# Designing a minibinder for a Vibrio PilZ domain-containing protein

The target is a PilZ domain-containing protein from Vibrio: MANRKFQLLMSEFAQLTNGKSINLNADQSLACHYSGMDCYVEDGARIGLHGQILVIVPIVKKLAARQQVRLNSSFDLTRDGYVAEVKSYGCCFVRHLVAPEHPQVLLKFLSETVSVVNKLKSEITKNVAS

The starting binder has 91 residues: MTWEEVKEQVEQFKKFFGLFLAFHGKPIKEGTLTPEELRFIKLLLEALINRYEILQRKLKKVDAPPEEKAKVKKILNEWEALLKEVEKQLQ

Co-folded model of the target and the binder:
Amino acid sequence: MANRKFQLLMSEFAQLTNGKSINLNADQSLACHYSGMDCYVEDGARIGLHGQILVIVPIVKKLAARQQVRLNSSFDLTRDGYVAEVKSYGCCFVRHLVAPEHPQVLLKFLSETVSVVNKLKSEITKNVAS
Amino acid sequence: MTWEEVKEQVEQFKKFFGLFLAFHGKPIKEGTLTPEELRFIKLLLEALINRYEILQRKLKKVDAPPEEKAKVKKILNEWEALLKEVEKQLQ
Repeated sequence: MANRKFQLLMSEFAQLTNGKSINLNADQSLACHYSGMDCYVEDGARIGLHGQILVIVPIVKKLAARQQVRLNSSFDLTRDGYVAEVKSYGCCFVRHLVAPEHPQVLLKFLSETVSVVNKLKSEITKNVAS
Repeated sequence: MTWEEVKEQVEQFKKFFGLFLAFHGKPIKEGTLTPEELRFIKLLLEALINRYEILQRKLKKVDAPPEEKAKVKKILNEWEALLKEVEKQLQ
């Protein structure tokens, strides 16, 4: 049975953020623009995180493996999220949460996620010259 | 340091582990990774196991509930098993 709770939440969230579905039938993702960043929201069931929502925010197009390990090992920076290569989006910061009933909860979660991505971008820039 | 402070770290690591498995678990089990990808995952697993061992010691210090200590130990065992599998595929 299709995840109707996820579909309803995405519809409500899209209205709240003026977001648009991109390849919804294929990837079931919502693309939106928040705080100057492209952001994607997906049903976690596709990767085995049932009842979860993925929030995916691109950091850079490509990041060296050594830097990905460094960032993922820096618990103070990433906390509960993961830095990963995500096909079509590049190197992204990914978080997840239990699908909330209200889209405002998801918006707050996205806002927090974008805040971390800004810090990650700064950390990556500081290490480019070394 | 209090159990509540350590509990937050445990929850954050659980969410991180779930994402790690979501991205890498199936490729590791299916053996579809290149040697370069396996070396990356090995380095990451080694660093994460070290962080989890530190977290496990914190749980003992704050006299955490036995069920929470068991959950962390189970996750650590799963990571160690993944590391062994990755090492096997690299030989």

Every structure and every effect on binding here is a computed prediction, not a measurement.

## Helix 1, from the target's loop to its strands

The first variant is Q12S/F23Q. In the starting binder, our initial baseline, Q12 rests against the target's loop residues R79 and D80, while F23 lies across Y82, A84, V86 and V94 on its strands. The predicted outcome is a greatly destabilized complex. The binder no longer finds a convincing position. A polar glutamine probably suits that hydrophobic patch badly, though Q12S may contribute.

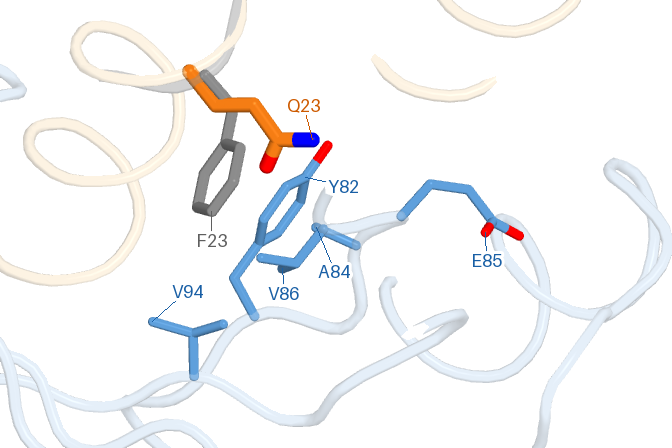
F23Q, laid onto the earlier design's pose, with the old side chain in gray, the new one in orange and target residues Y82, A84, V86 and V94 in blue. In every panel, a dashed line is a polar contact in that particular model; the text counts only contacts that most of the models share.

In G18L/L48I, the binder's G18 only grazes target L49, and its L48 grazes target N72. This form is predicted to grip the target more tightly. L18 now reaches target H96, while I48 makes no lasting contact. Leucine may help by adding buried surface and favoring a helix more than glycine does, but the two edits are not separated. Both enter the baseline.

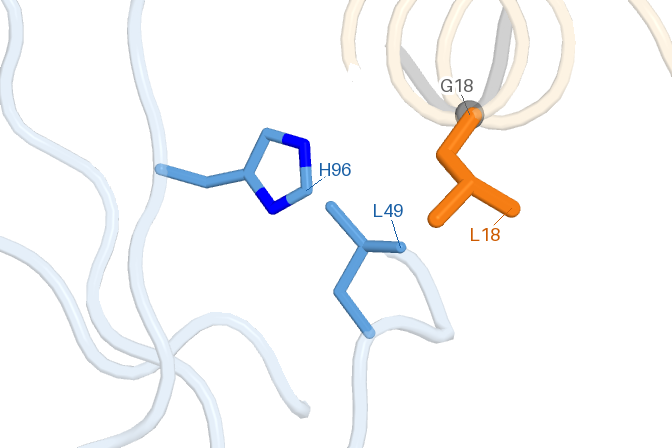
G18L beside target L49 and H96.

Next is K15T/R51S. The binder's K15 forms a salt bridge with target D80 and hydrogen bonds with H96, and R51, on helix 2, leans on target F75. The short version: likely no change in binding. T15 loses the salt bridge but still touches both partners and keeps its backbone hydrogen bond to H96. S51 stays against F75 and bonds to the backbone of target S73. The two positive charges seem dispensable, unless gains offset losses. The baseline stays.

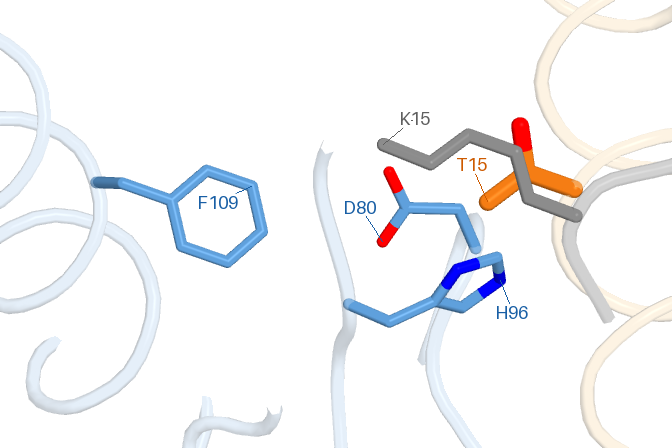
K15T with target D80, H96 and F109.

K15S/F16E shortens the same lysine and replaces the binder's F16, which sits against target N72 and Y82. Relative to the baseline, it is predicted to strongly disfavor complex formation. No reliable arrangement emerges. Since a small polar residue at 15 has just been tolerated, I suspect the glutamate, which would bring negative charge close to target D80 and nearby backbone carbonyls.

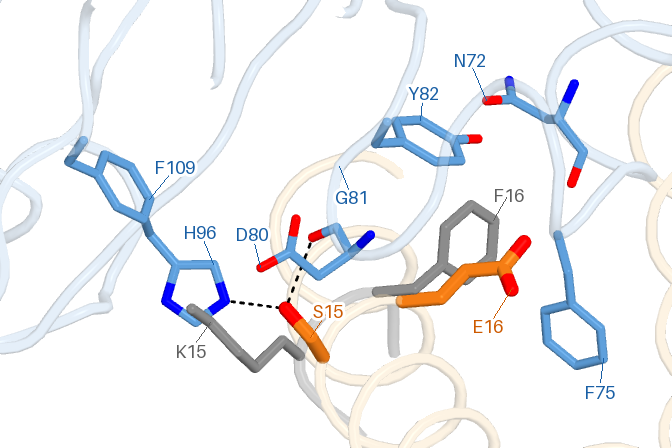
K15S/F16E with target N72, D80, Y82 and H96.

Q12I/F23Y returns to the binder residues facing the target's R79–D80 loop and the strand patch around V86. The computed result is a much less stable complex. I12 keeps the loop contacts, and binder E8 gains a salt bridge to R79. Y23 touches target I47 but loses V86. Its hydroxyl may fit the patch poorly, or a branched residue may be awkward at 12.

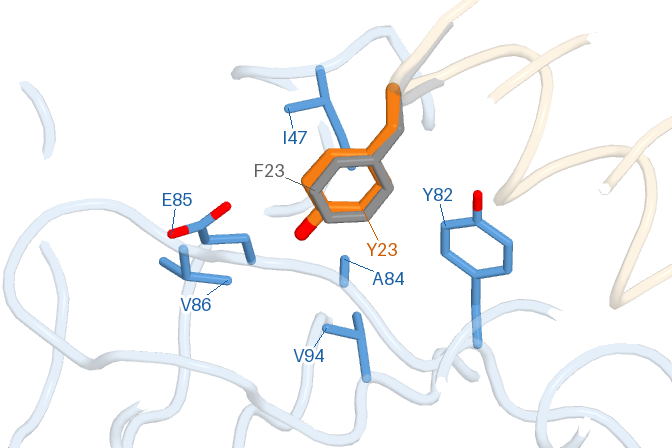
F23Y among target I47, Y82, A84, V86 and V94.

Q12V/L19N pairs another edit facing that loop with one at the binder's L19, which nestles among target G81, Y82, V94 and H96. The predicted grip is far weaker. The model cannot place this binder with confidence. Burying a short amide in place of leucine is a plausible cause, although valine at 12 cannot be cleared.

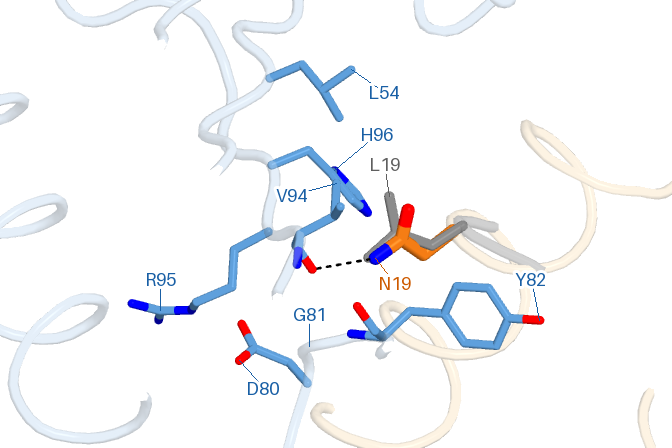
L19N with target G81, Y82, V94 and H96.

## Both binder helices around target N72, F75 and Y82

In A22I/R51Y, the binder's A22 touches target I47, and R51 meets F75. In short, binding is likely much worse. I22 adds target L49, but Y51 lies against target V69 instead of F75, and the binder's L18 and L44 lose H96 and V69, respectively. The added bulk may shift the whole binder. Neither edit is kept.

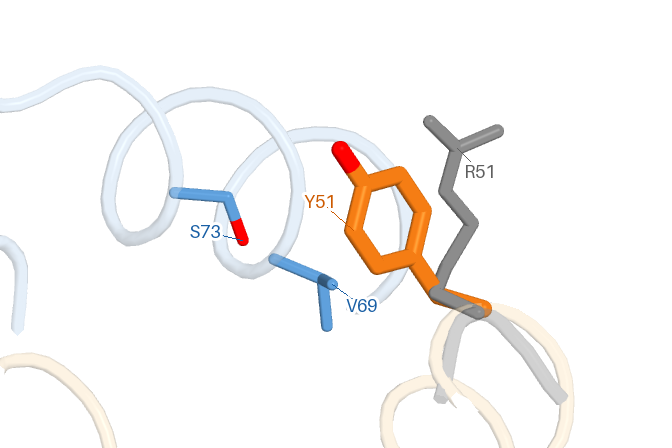
R51Y near target V69 and S73, with the old binder laid onto the new pose.

Q12G/F16K removes the binder side chain resting on target R79 and D80 and replaces the ring against N72 and Y82. Against the baseline, the model has it favoring complex formation. K16 preserves both of the ring's contacts and hydrogen bonds to target T78 and the backbones of N72, R79 and G81. G12 barely brushes the target, and binder E8 forms a salt bridge with R79. Lysine seems well suited to this site, offering a greasy stem and an amine for the surrounding oxygens, while glycine may give the loop room. Both edits are carried forward.

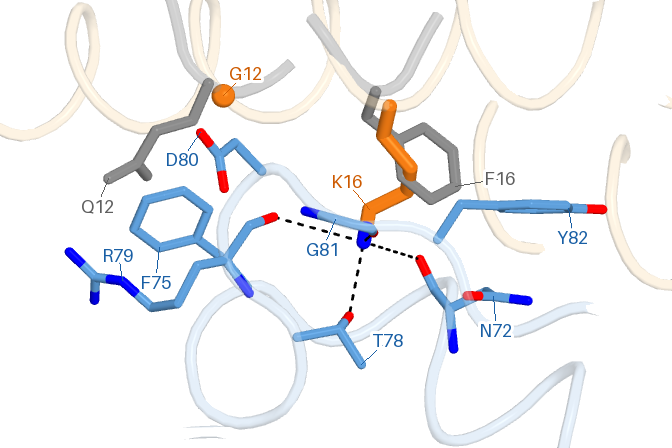
Q12G/F16K with target N72, T78, R79, D80, G81 and Y82.

K16F/F40N swaps that hydrogen-bonding lysine back and replaces the binder's F40, which covers A65, Q68 and V69 on a target helix. The predicted stability of the complex is about unchanged. F16 lies against target F75 and Y82, and N40 hardly reaches the helix, while binder R51 regains F75 and forms a salt bridge with target D76. These gains may offset the losses, so lysine is not the only workable residue at 16. The baseline keeps K16 and F40.

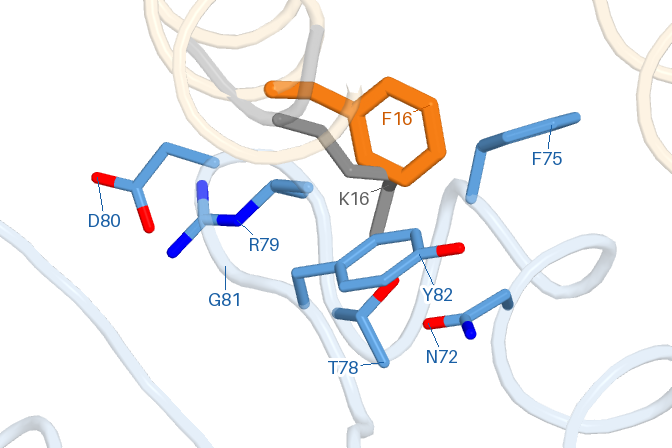
K16F with target N72, F75, T78 and Y82.

F20Q/L44A edits two binder residues that touch target Y82, with L44 also meeting V69. This form is expected to hold the target far less tightly. Q20 still contacts Y82, but A44 loses it and only skims V69. The likely cost is lost hydrophobic cover around the tyrosine, from either edit or both.

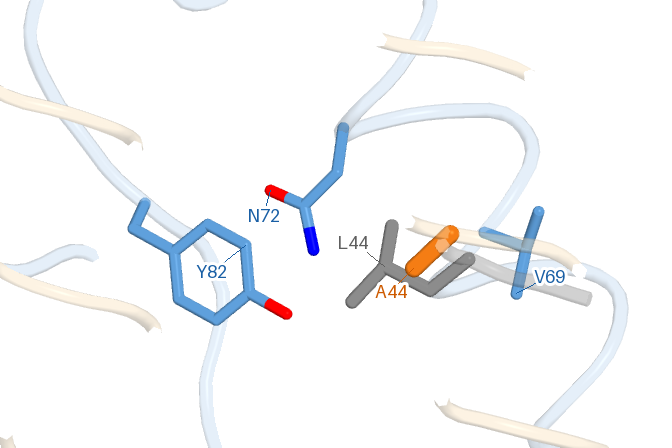
L44A with target V69, N72 and Y82.

## Binder positions outside the contact surface

Y52M/K69V changes binder residues on helices 2 and 3, neither in steady contact with the target. The short version: likely better binding. The new side chains make no steady contact either, although binder L44 picks up target N72. The contacts do not really explain the gain, which could come from how the binder's own helices settle. Both edits join the baseline.

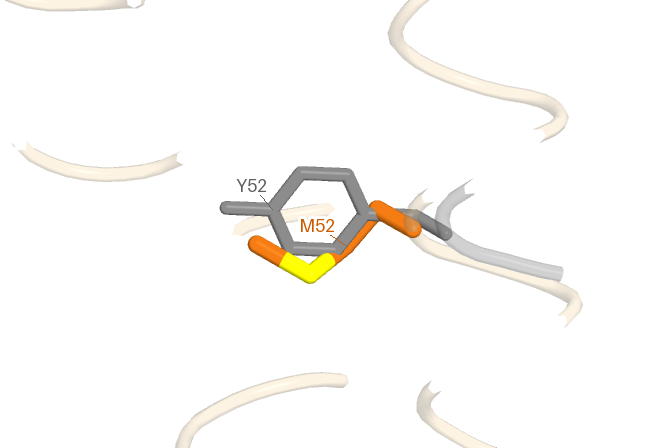
Y52M, with no target residue close enough to be drawn.

## The target's helical face and the rim of its strands

K15E/L44F reverses the binder charge paired with target D80 and enlarges L44, now touching target V69, N72 and Y82. Compared with the baseline, it seems to strongly disfavor complex formation. E15 still bonds to target H96 but loses the salt bridge, F44 loses V69, and binder E8 and Q9 come off F75. Repulsion from D80 may cost more than simply removing the charge, and the ring may be too large at 44.

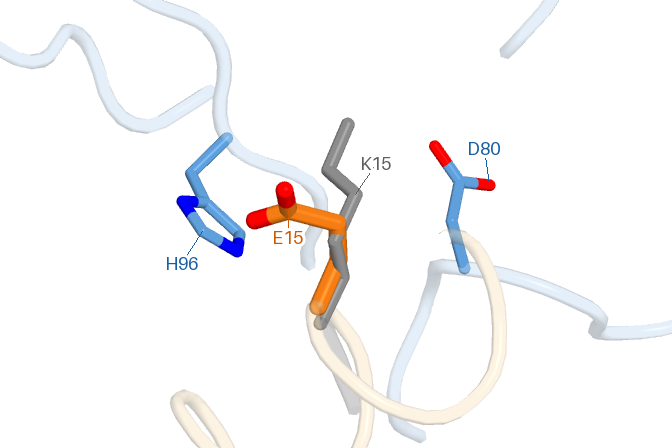
K15E beside target D80 and H96.

L44Y/R51L puts another ring in place of that leucine and replaces the binder's R51, which now rests on target S73. The complex is predicted to be greatly destabilized. Both new residues keep their predecessors' partners, yet on helix 1, E8 loses target F75, F13 loses S73 and K16 no longer lies against N72. As with phenylalanine, bulk at 44 may pry the neighboring helix away, though R51L could share the blame.

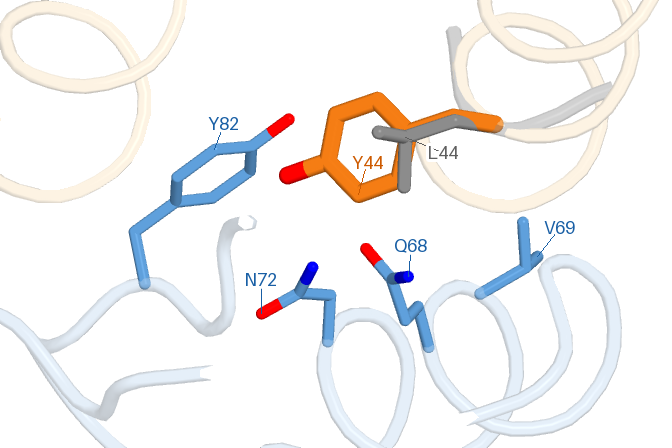
L44Y with target Q68, V69, N72 and Y82.

In E8K/F40Q, the binder's E8 touches target F75 and pairs with R79, while F40 covers A65, Q68 and V69. The modelled grip is weaker. K8 has no salt bridge, Q40 retains only A65, and binder K16 loses its packing against target N72 and Y82. An amide at 40 was tolerated earlier, in different company, so I lean toward the positive charge near R79 as the cause.

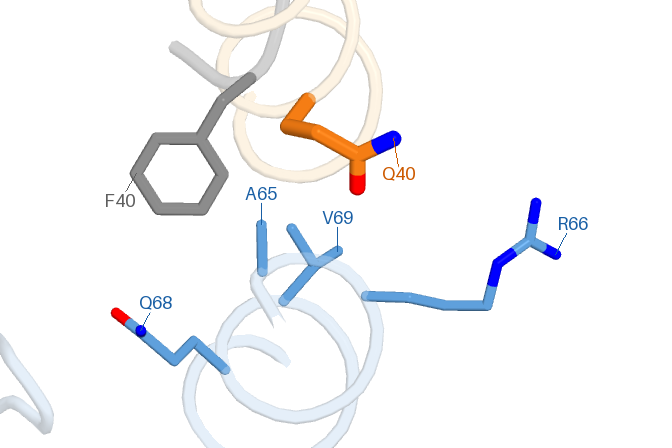
F40Q with target A65, R66, Q68 and V69.

Q9M/L19Q changes the binder's Q9, against target F75, and L19, now seated among G81, Y82, V94, R95 and H96. In brief, binding is likely far worse. M9 keeps F75. Q19 hydrogen bonds to H96 but loses G81, V94 and R95, and binder K15 loses its backbone bond to H96. Together with the asparagine variant, this suggests that a polar group cannot replace leucine's fit here.

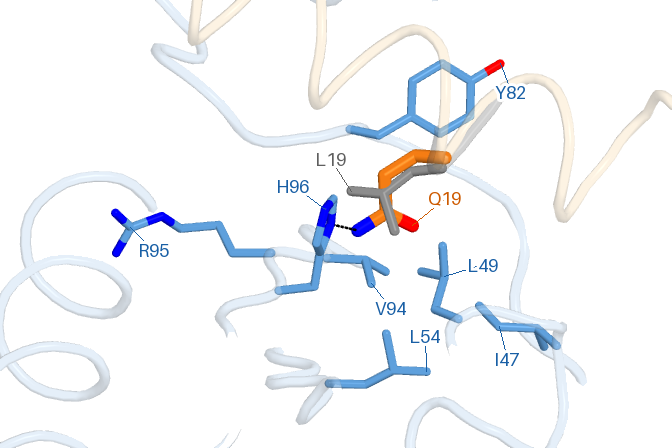
L19Q with target Y82, V94, R95 and H96.

E8M/K16T replaces the binder's partner for target R79 and the lysine that bonds to T78 and the surrounding backbone. Relative to the baseline, it is predicted to disfavor complex formation. M8 only grazes target F75. T16 bonds to the backbone of R79, D80 and G81 but loses N72, T78 and Y82. Threonine is probably too short to span the site, and the lost salt bridge may add to the cost.

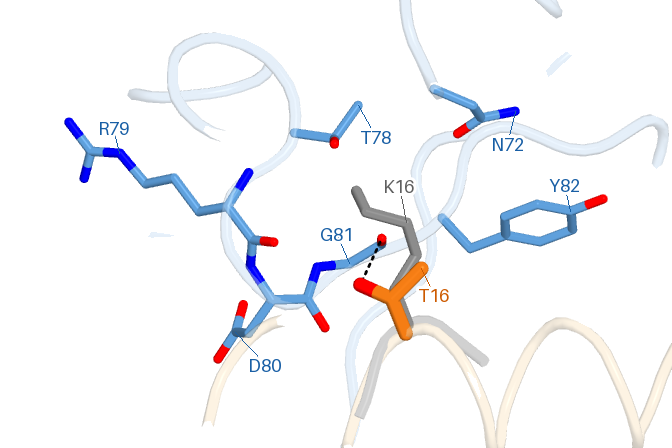
K16T with target N72, T78, R79, D80, G81 and Y82.

## The whole interface

The best design carries Q12G/F16K/G18L/L48I/Y52M/K69V. It has a confidently modelled interface and is predicted to bind far better than the start.

Its sequence is: MTWEEVKEQVEGFKKKFLLFLAFHGKPIKEGTLTPEELRFIKLLLEAIINRMEILQRKLKKVDAPPEEVAKVKKILNEWEALLKEVEKQLQ

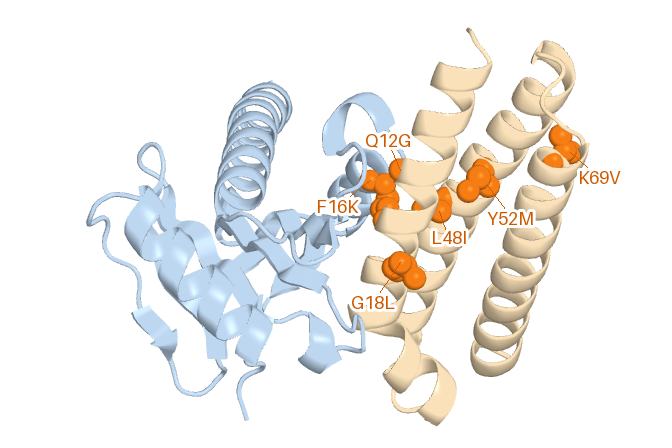
The final complex, with the target in pale blue, the binder in pale orange and side chains that differ from the start as orange spheres.

Because the edits came in pairs, preferences at single positions are inferences. The predictions favor a hydrophobic core around target Y82 and V94, supplied by the binder's L19, F20, F23 and L44, with H24 hydrogen bonding to Y82. Leucine appears the right size at 44, since variants with alanine or an aromatic ring all fare much worse. Binder L18 extends the contact surface to target H96, while F40, against the target's helix, seems more negotiable.

Around the target's T78–G81 segment, the predictions favor a long side chain at binder position 16, either lysine to reach the backbone oxygens or phenylalanine to fill the space. They also favor glycine at 12 and glutamate at 8, facing R79. Position 15 can hold lysine or threonine, and 51 arginine or serine. They argue against acids at 15 or 16 near target D80, polar groups at 19 or 23, and enlarging the side chain at 22 while placing a ring at 51.